Biochemist: The target is a winged helix-turn-helix domain-containing protein from Gammaproteobacteria.

Its sequence is: MYSKMINKSMCVSFDLQTGIVEYKVSNGNLMCSRLGKKDKDVLNFLIRNVGRLISKEEILENVWSNRIVCDNTVAVSLSNIRKFLKKADEDCSCLTNVSGSGYIFNPAKSGFRLEKEKHVDDIYV

The starting nanobody is: QVQLVESGGGLVQAGGSLRLSCAASRYESFIAITAWFRRAPGKEREFVAAIMSFSGFAYYADSVKGRFTISRDHAKNTVSLQMNSLRPEDTAVYYCAIRSFDDDYDDEKPKIYWGQGTRVTVSA

Co-folded model of the target and the binder:
Amino acid sequence: MYSKMINKSMCVSFDLQTGIVEYKVSNGNLMCSRLGKKDKDVLNFLIRNVGRLISKEEILENVWSNRIVCDNTVAVSLSNIRKFLKKADEDCSCLTNVSGSGYIFNPAKSGFRLEKEKHVDDIYV
Amino acid sequence: QVQLVESGGGLVQAGGSLRLSCAASRYESFIAITAWFRRAPGKEREFVAAIMSFSGFAYYADSVKGRFTISRDHAKNTVSLQMNSLRPEDTAVYYCAIRSFDDDYDDEKPKIYWGQGTRVTVSA
């Protein structure tokens, strides 16, 4: 289970458990924001499937389960996620739209490294 | 709500060292960024250093790079600022600040908390 997705050179860090994103803005200040709950869940699903072509329907089933949602729900969620991915890579090379088929996520293409969950002690300190 | 307590300030001769600490009096939120700021007499508050809580990545003002080190102690839930090679121009009140999110999933914006400050005086 991954807990972090980090680009150290561009100073962008995702806490995959809480959805908190830490990043540096152009004036040198550090900022933070939080992904919406569904957006965090979409990102974690993509991370569990790095390198694999994932359809819109797979994302809907895994994150929204049996709920009826708007046609563009997945696209809106991915747009929200791209907003933060672009802070590390303006071209957002890590998230590829394969027209008519779905999406492929390769965090390394935008300089992101994944880190696995450390021992339980980090949760309770 | 969170209260921040700074410690470690004092009087030191130029070239000396001090270690500041910042502790939260209550921990019920996710701390995202911890930062140190300082205000010298007659000047506006300025950024010194910050650490991202999860990644551990640190960022420093140019004026302190190579001399100051910010670090986090996970066991004690504290953030420290090690200040080496101190100069008279480092004389200021140093403030700890955090940006944090509630235990409840709060949708969008962090809350910002400031400490009361600790005075550092560097004599020539």
């Amino acid at each position: 289970m991954y807990s972090k997705m980090i680009n150290k050179s561009m100073c962008v860090s995702f806490d995959l458990q809480t959805g908190i994103v830490e990043y540096k803005v152009s004036n040198g200040n550090l900022m933070c924001s939080r992904l919406g709950k569904k957006d965090k869940d979409v990102l974690n699903f993509l991370i569990r499937n790095v390198g694999r072509l994932i359809s819109k329907e797979e994302i809907l089933e895994n994150v929204w389960s049996n709920r009826i949602v708007c046609d563009n729900t997945v696209a809106v969620s991915l747009s929200n996620i791209r907003k933060f991915l672009k802070k590390a890579d303006e071209d957002c090379s890590c998230l590829t739209n394969v027209s008519g088929s779905g999406y492929i996520f390769n965090p390394a293409k935008s300089g992101f490294r994944l880190e696995k969950e450390k021992h339980v002690d980090d949760i309770y300190v | 709500q969170v209260q921040l307590v700074e410690s470690g300030g004092g009087l030191v001769q130029a070239g000396g060292s001090l270690r500041l600490s910042c502790a939260a009096s209550r921990y019920e939120s996710f701390i995202a960024i911890t930062a140190w700021f300082r205000r010298a007499p007659g000047k506006e508050r300025e950024f010194v250093a910050a650490i991202m809580s999860f990644s551990g990545f640190a960022y420093y003002a140019d004026s302190v790079k190579g001399r100051f080190t910010i670090s986090r102690d996970h066991a004690k839930n504290t953030v420290s600022l090690q200040m080496n090679s101190l100069r008279p121009e480092d004389t200021a009140v140093y403030y700890c600040a955090i940006r944090s999110f509630d235990d409840d999933y709060d949708d969008e914006k962090p809350k910002i908390y400031w400490g009361q400050g600790t005075r550092v005086t560097v004599s020539a």

Structural biologist: All structures and outcomes here are predicted rather than measured, so real binding may differ.

Biochemist: Numbering each chain sequentially, what does the nanobody mutation Met52Lys do?

Structural biologist: Met52, in CDR2, rests against the target's Glu22, Tyr23 and Leu30. Lysine is predicted to diminish binding sharply. The mutant has no reliable placement, perhaps because a charge is costly in this partly nonpolar patch.

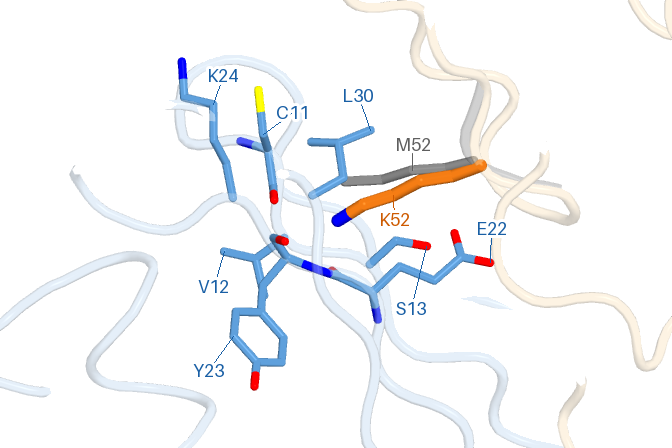
Met52Lys overlaid on the earlier pose near target Glu22, Tyr23 and Leu30, with the old side chain gray, the new orange and target residues blue. Each close-up shows one of several predicted models, with close polar atoms joined by dashes; a bond that most other predictions lack is treated as absent in the text.

Biochemist: What about Pro110Leu, in CDR3?

Structural biologist: Pro110 touches target Cys32. Predicted binding diminishes, and the docking becomes uncertain. Proline's rigid ring may help shape the loop.

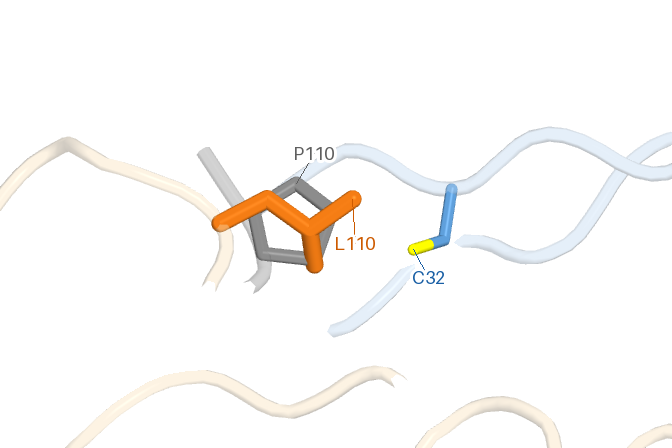
Pro110Leu beside target Cys32.

Biochemist: And Ile33Val, in CDR1?

Structural biologist: Ile33 lies against target Leu30, Met31 and Cys32. Valine is expected to diminish binding. No dependable pose emerges; the shorter side chain may underfill this hydrophobic contact.

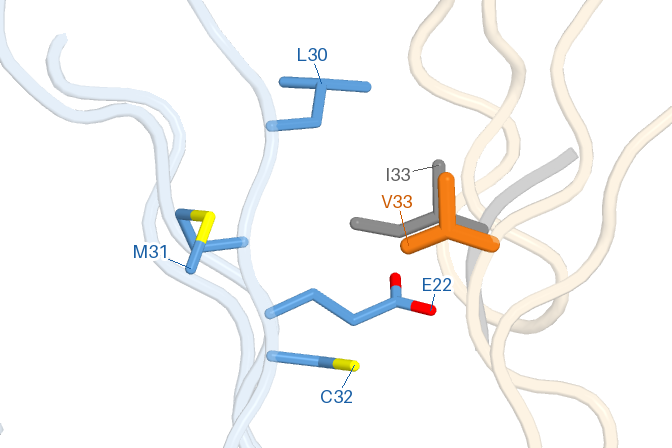
Ile33Val with target Leu30, Met31 and Cys32.

Biochemist: How does Tyr105Lys fare?

Structural biologist: Tyr105, in CDR3, leans on target Arg34 and Lys37. The mutation is predicted to boost binding, so this mutant becomes the reference, the design we build on and compare with. Lys105, Asp107 and Glu108 gain backbone-mediated hydrogen bonds to target Arg34, and Glu108 another to Ser33. The loop probably settles better along that strand.

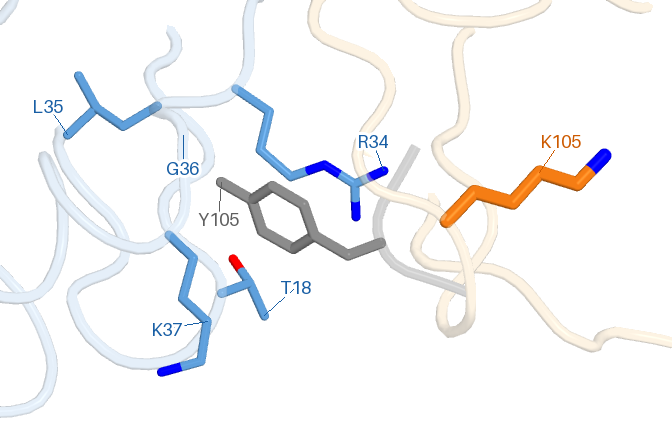
Tyr105Lys near target Arg34 and Lys37.

Biochemist: What happens with Phe57Pro?

Structural biologist: In the reference, Phe57 of CDR2 covers target Ile6, Lys8 and Cys11. Proline greatly diminishes predicted binding, leaving no convincing pose. It lacks an amide hydrogen and may distort the backbone.

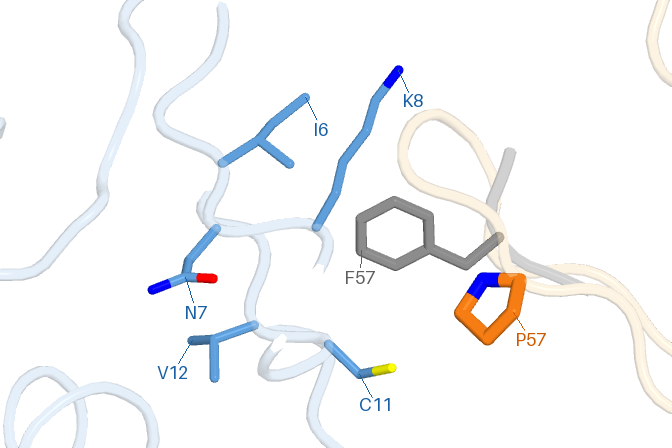
Phe57Pro near target Ile6, Lys8 and Cys11.

Biochemist: And Ser53Ala, in the same loop?

Structural biologist: Ser53 has a backbone hydrogen bond with target Glu22. Predicted binding is about the same, so serine stays. The bond survives, suggesting it needs no hydroxyl. Met52 gains contact with target Cys11, while Glu108 loses its bond to target Ser33.

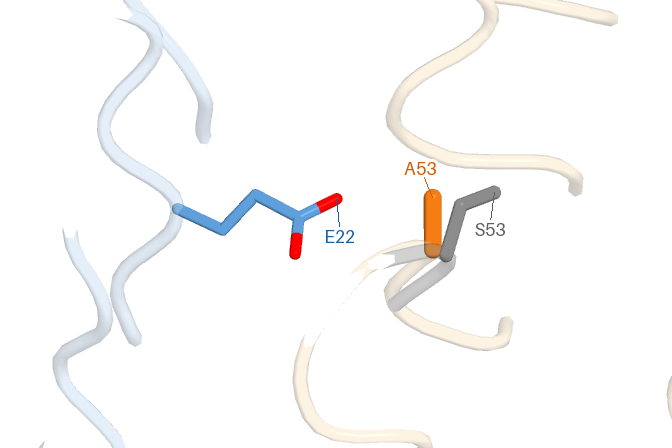
Ser53Ala beside target Glu22.

Biochemist: Does reversing a charge with Lys109Glu matter?

Structural biologist: Lys109, in CDR3, has no persistent target contact. Modelled binding hardly moves, and lysine stays. Glutamate finds no partner either, which may explain the indifference, although Glu108's bond to target Ser33 disappears.

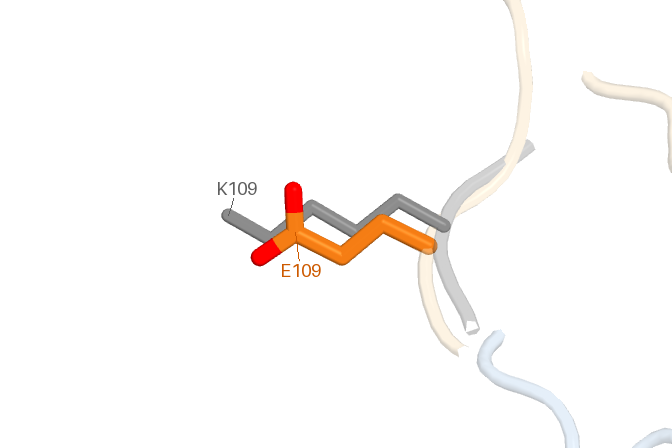
Lys109Glu, with no target residue close enough to draw.

Biochemist: What about Ser53Asp?

Structural biologist: This replaces the serine bonded to target Glu22. Binding is predicted to hold level, and the reference stands. Aspartate only grazes Glu22, and Phe54 loses contact with target Ile20, so the contacts don't explain the tolerance.

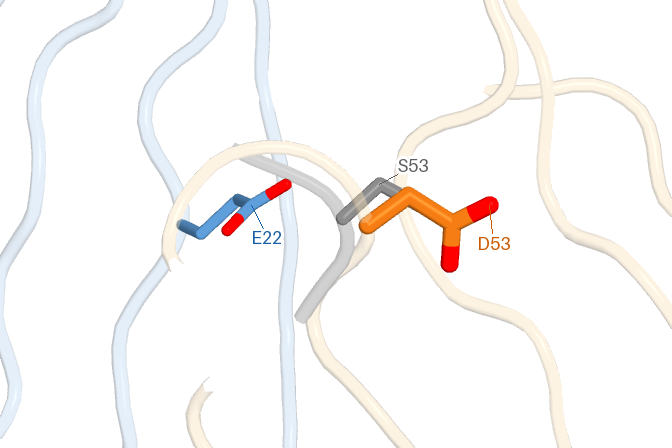
Ser53Asp beside target Glu22.

Biochemist: And Phe57Leu?

Structural biologist: The ring spans target Ile6, Lys8 and Cys11. Leucine leaves expected binding essentially unchanged and is not adopted. It touches only Cys11, so the ring's wider reach seems dispensable, which fits a backbone problem with proline.

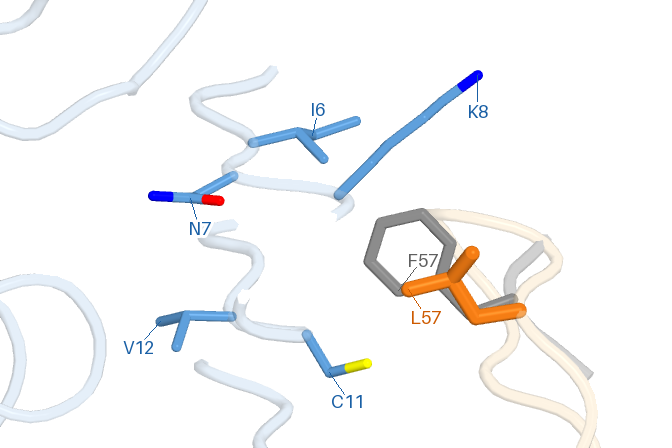
Phe57Leu near target Ile6, Lys8 and Cys11.

Biochemist: What does Ala50Arg do?

Structural biologist: Ala50, in CDR2, just brushes target Leu30. Arginine is predicted to diminish binding. The complex cannot be placed confidently; a long, charged side chain probably fits poorly beside that leucine.

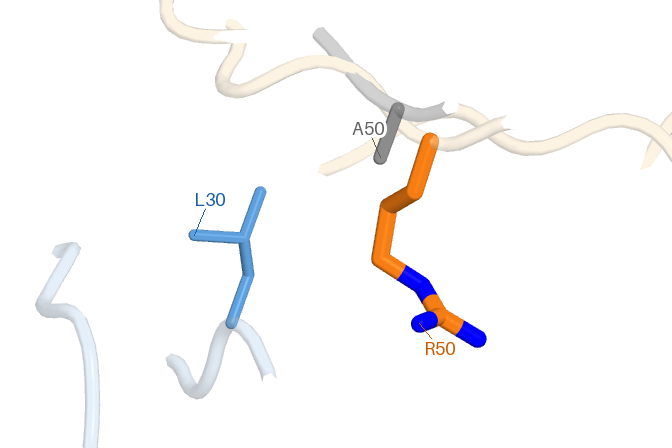
Ala50Arg beside target Leu30.

Biochemist: How about Ile33Leu?

Structural biologist: Isoleucine meets target Leu30, Met31 and Cys32. The mutant is predicted to bind about as well, and Ile33 stays. Leucine retains only the Leu30 contact. Given the valine result, hydrophobic bulk may matter more than touching every partner.

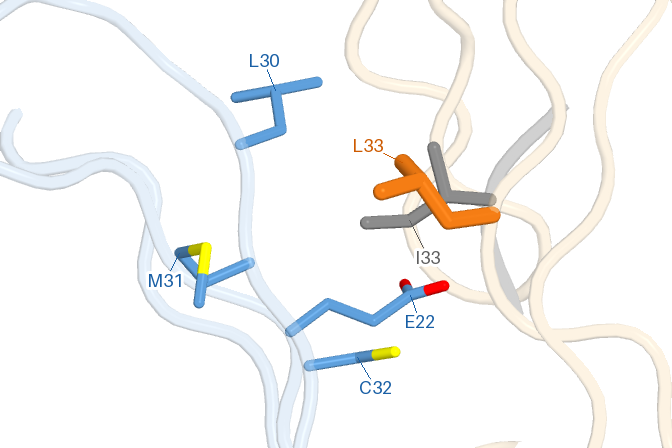
Ile33Leu with target Leu30, Met31 and Cys32.

Biochemist: What comes of Met52Phe + Ser100Ala?

Structural biologist: Met52 sits against target Glu22, Tyr23 and Leu30, while Ser100 in CDR3 makes no lasting contact. Together the mutations boost predicted binding, and both enter the reference. Phe52 keeps the same partners, Ala100 has no steady ones, and Glu108 loses its bond to target Ser33. The aromatic ring may fill the patch better, or alanine may favor the loop's shape; neither can be credited alone.

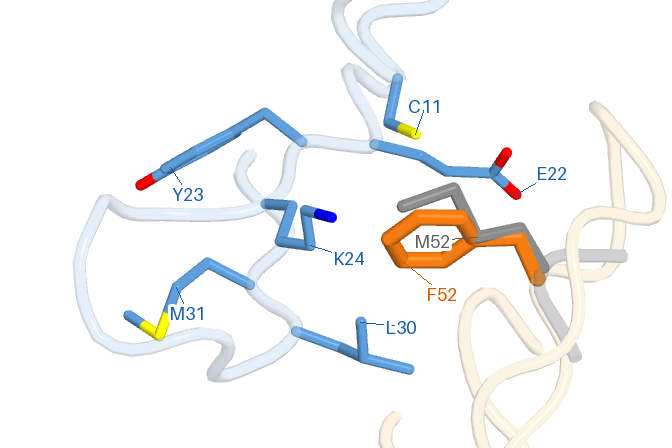
Met52Phe among target Glu22, Tyr23 and Leu30.

Biochemist: And Ser53Ala on this background?

Structural biologist: Ser53 still makes its backbone bond with target Glu22. This time alanine is expected to diminish binding, so serine remains. The bond persists, but Tyr59 loses contact with target Lys24. The same mutation was neutral earlier, so its effect seems to depend on context, possibly the neighboring Phe52.

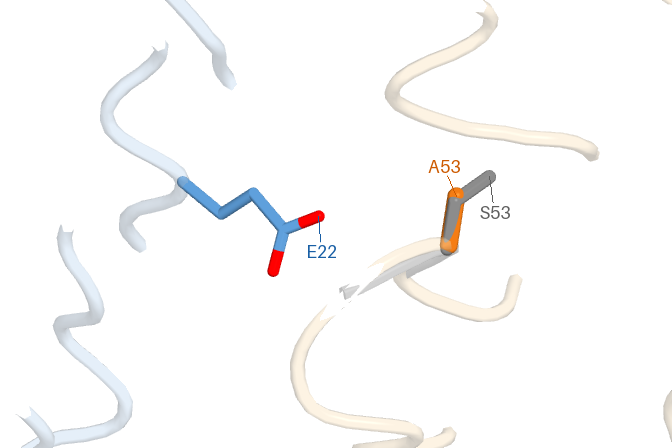
Ser53Ala next to target Glu22.

Biochemist: What does Arg99Lys do?

Structural biologist: Arg99, in CDR3, rests on target Cys32. Lysine is predicted to boost binding and joins the reference. It keeps that contact and hydrogen-bonds to the backbone of target Leu30, as arginine did in the starting design, while Ala50 loses contact with Leu30. The shorter side chain may place its charged tip better in the present interface.

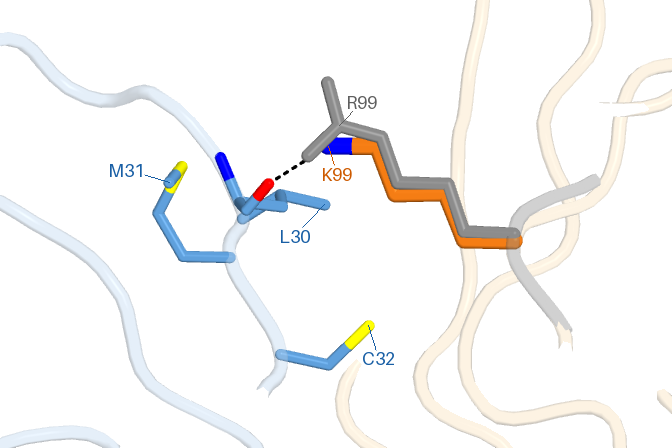
Arg99Lys with target Leu30, Met31 and Cys32.

Biochemist: And the reversion Lys105Tyr?

Structural biologist: Lys105 has a backbone hydrogen bond with target Arg34. Restoring tyrosine diminishes predicted binding. It scarcely reaches Arg34, and Asp107 loses its bond there too, although Ala50 regains contact with target Leu30. This supports the idea that lysine lets CDR3 lie along the strand.

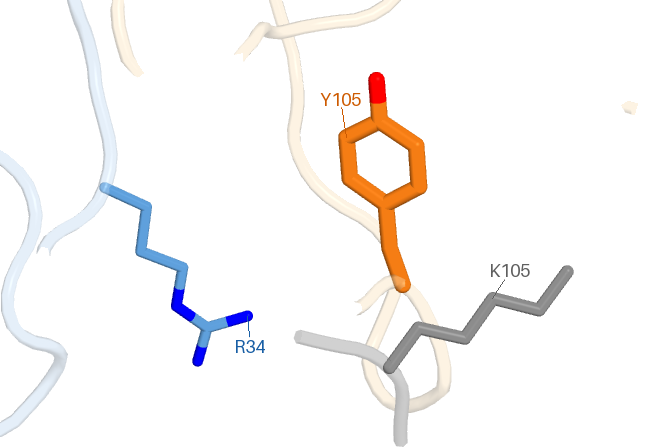
Lys105Tyr beside target Arg34.

Biochemist: Which design comes out best overall?

Structural biologist: The mutant carrying Met52Phe + Arg99Lys + Ser100Ala + Tyr105Lys. This combination is predicted to boost binding greatly over the start, with moderate confidence in the modelled interface.

Its sequence is: QVQLVESGGGLVQAGGSLRLSCAASRYESFIAITAWFRRAPGKEREFVAAIFSFSGFAYYADSVKGRFTISRDHAKNTVSLQMNSLRPEDTAVYYCAIKAFDDDKDDEKPKIYWGQGTRVTVSA

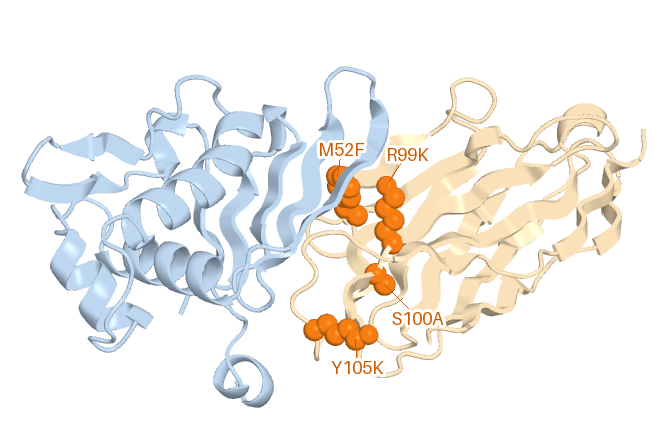
The whole final complex, with the target pale blue, the nanobody pale orange and side chains that differ from the start as orange spheres.

Biochemist: So what does this target want from a binder?

Structural biologist: The predictions favor hydrophobic cover over its strands: a side chain larger than valine at binder position 33 against target Leu30, a large nonpolar one at 52 against Glu22, Tyr23 and Leu30, and proline at 110 against Cys32. Position 57 accepts phenylalanine or leucine beside target Cys11. The binder's Phe30, Phe54, Tyr59 and Phe101 add aromatic packing, though no mutant tests them.

Polar contacts complete the favored interface. Lys99 reaches the backbone of target Leu30, lysine at 105 goes with a set of CDR3 backbone-mediated bonds to target Arg34, and Glu108 forms a salt bridge with target Lys83. The predictions disfavor long, positively charged side chains at binder positions 50 and 52, proline at 57, tyrosine at 105, leucine at 110 and, once Phe52 and Ala100 are present, alanine at 53.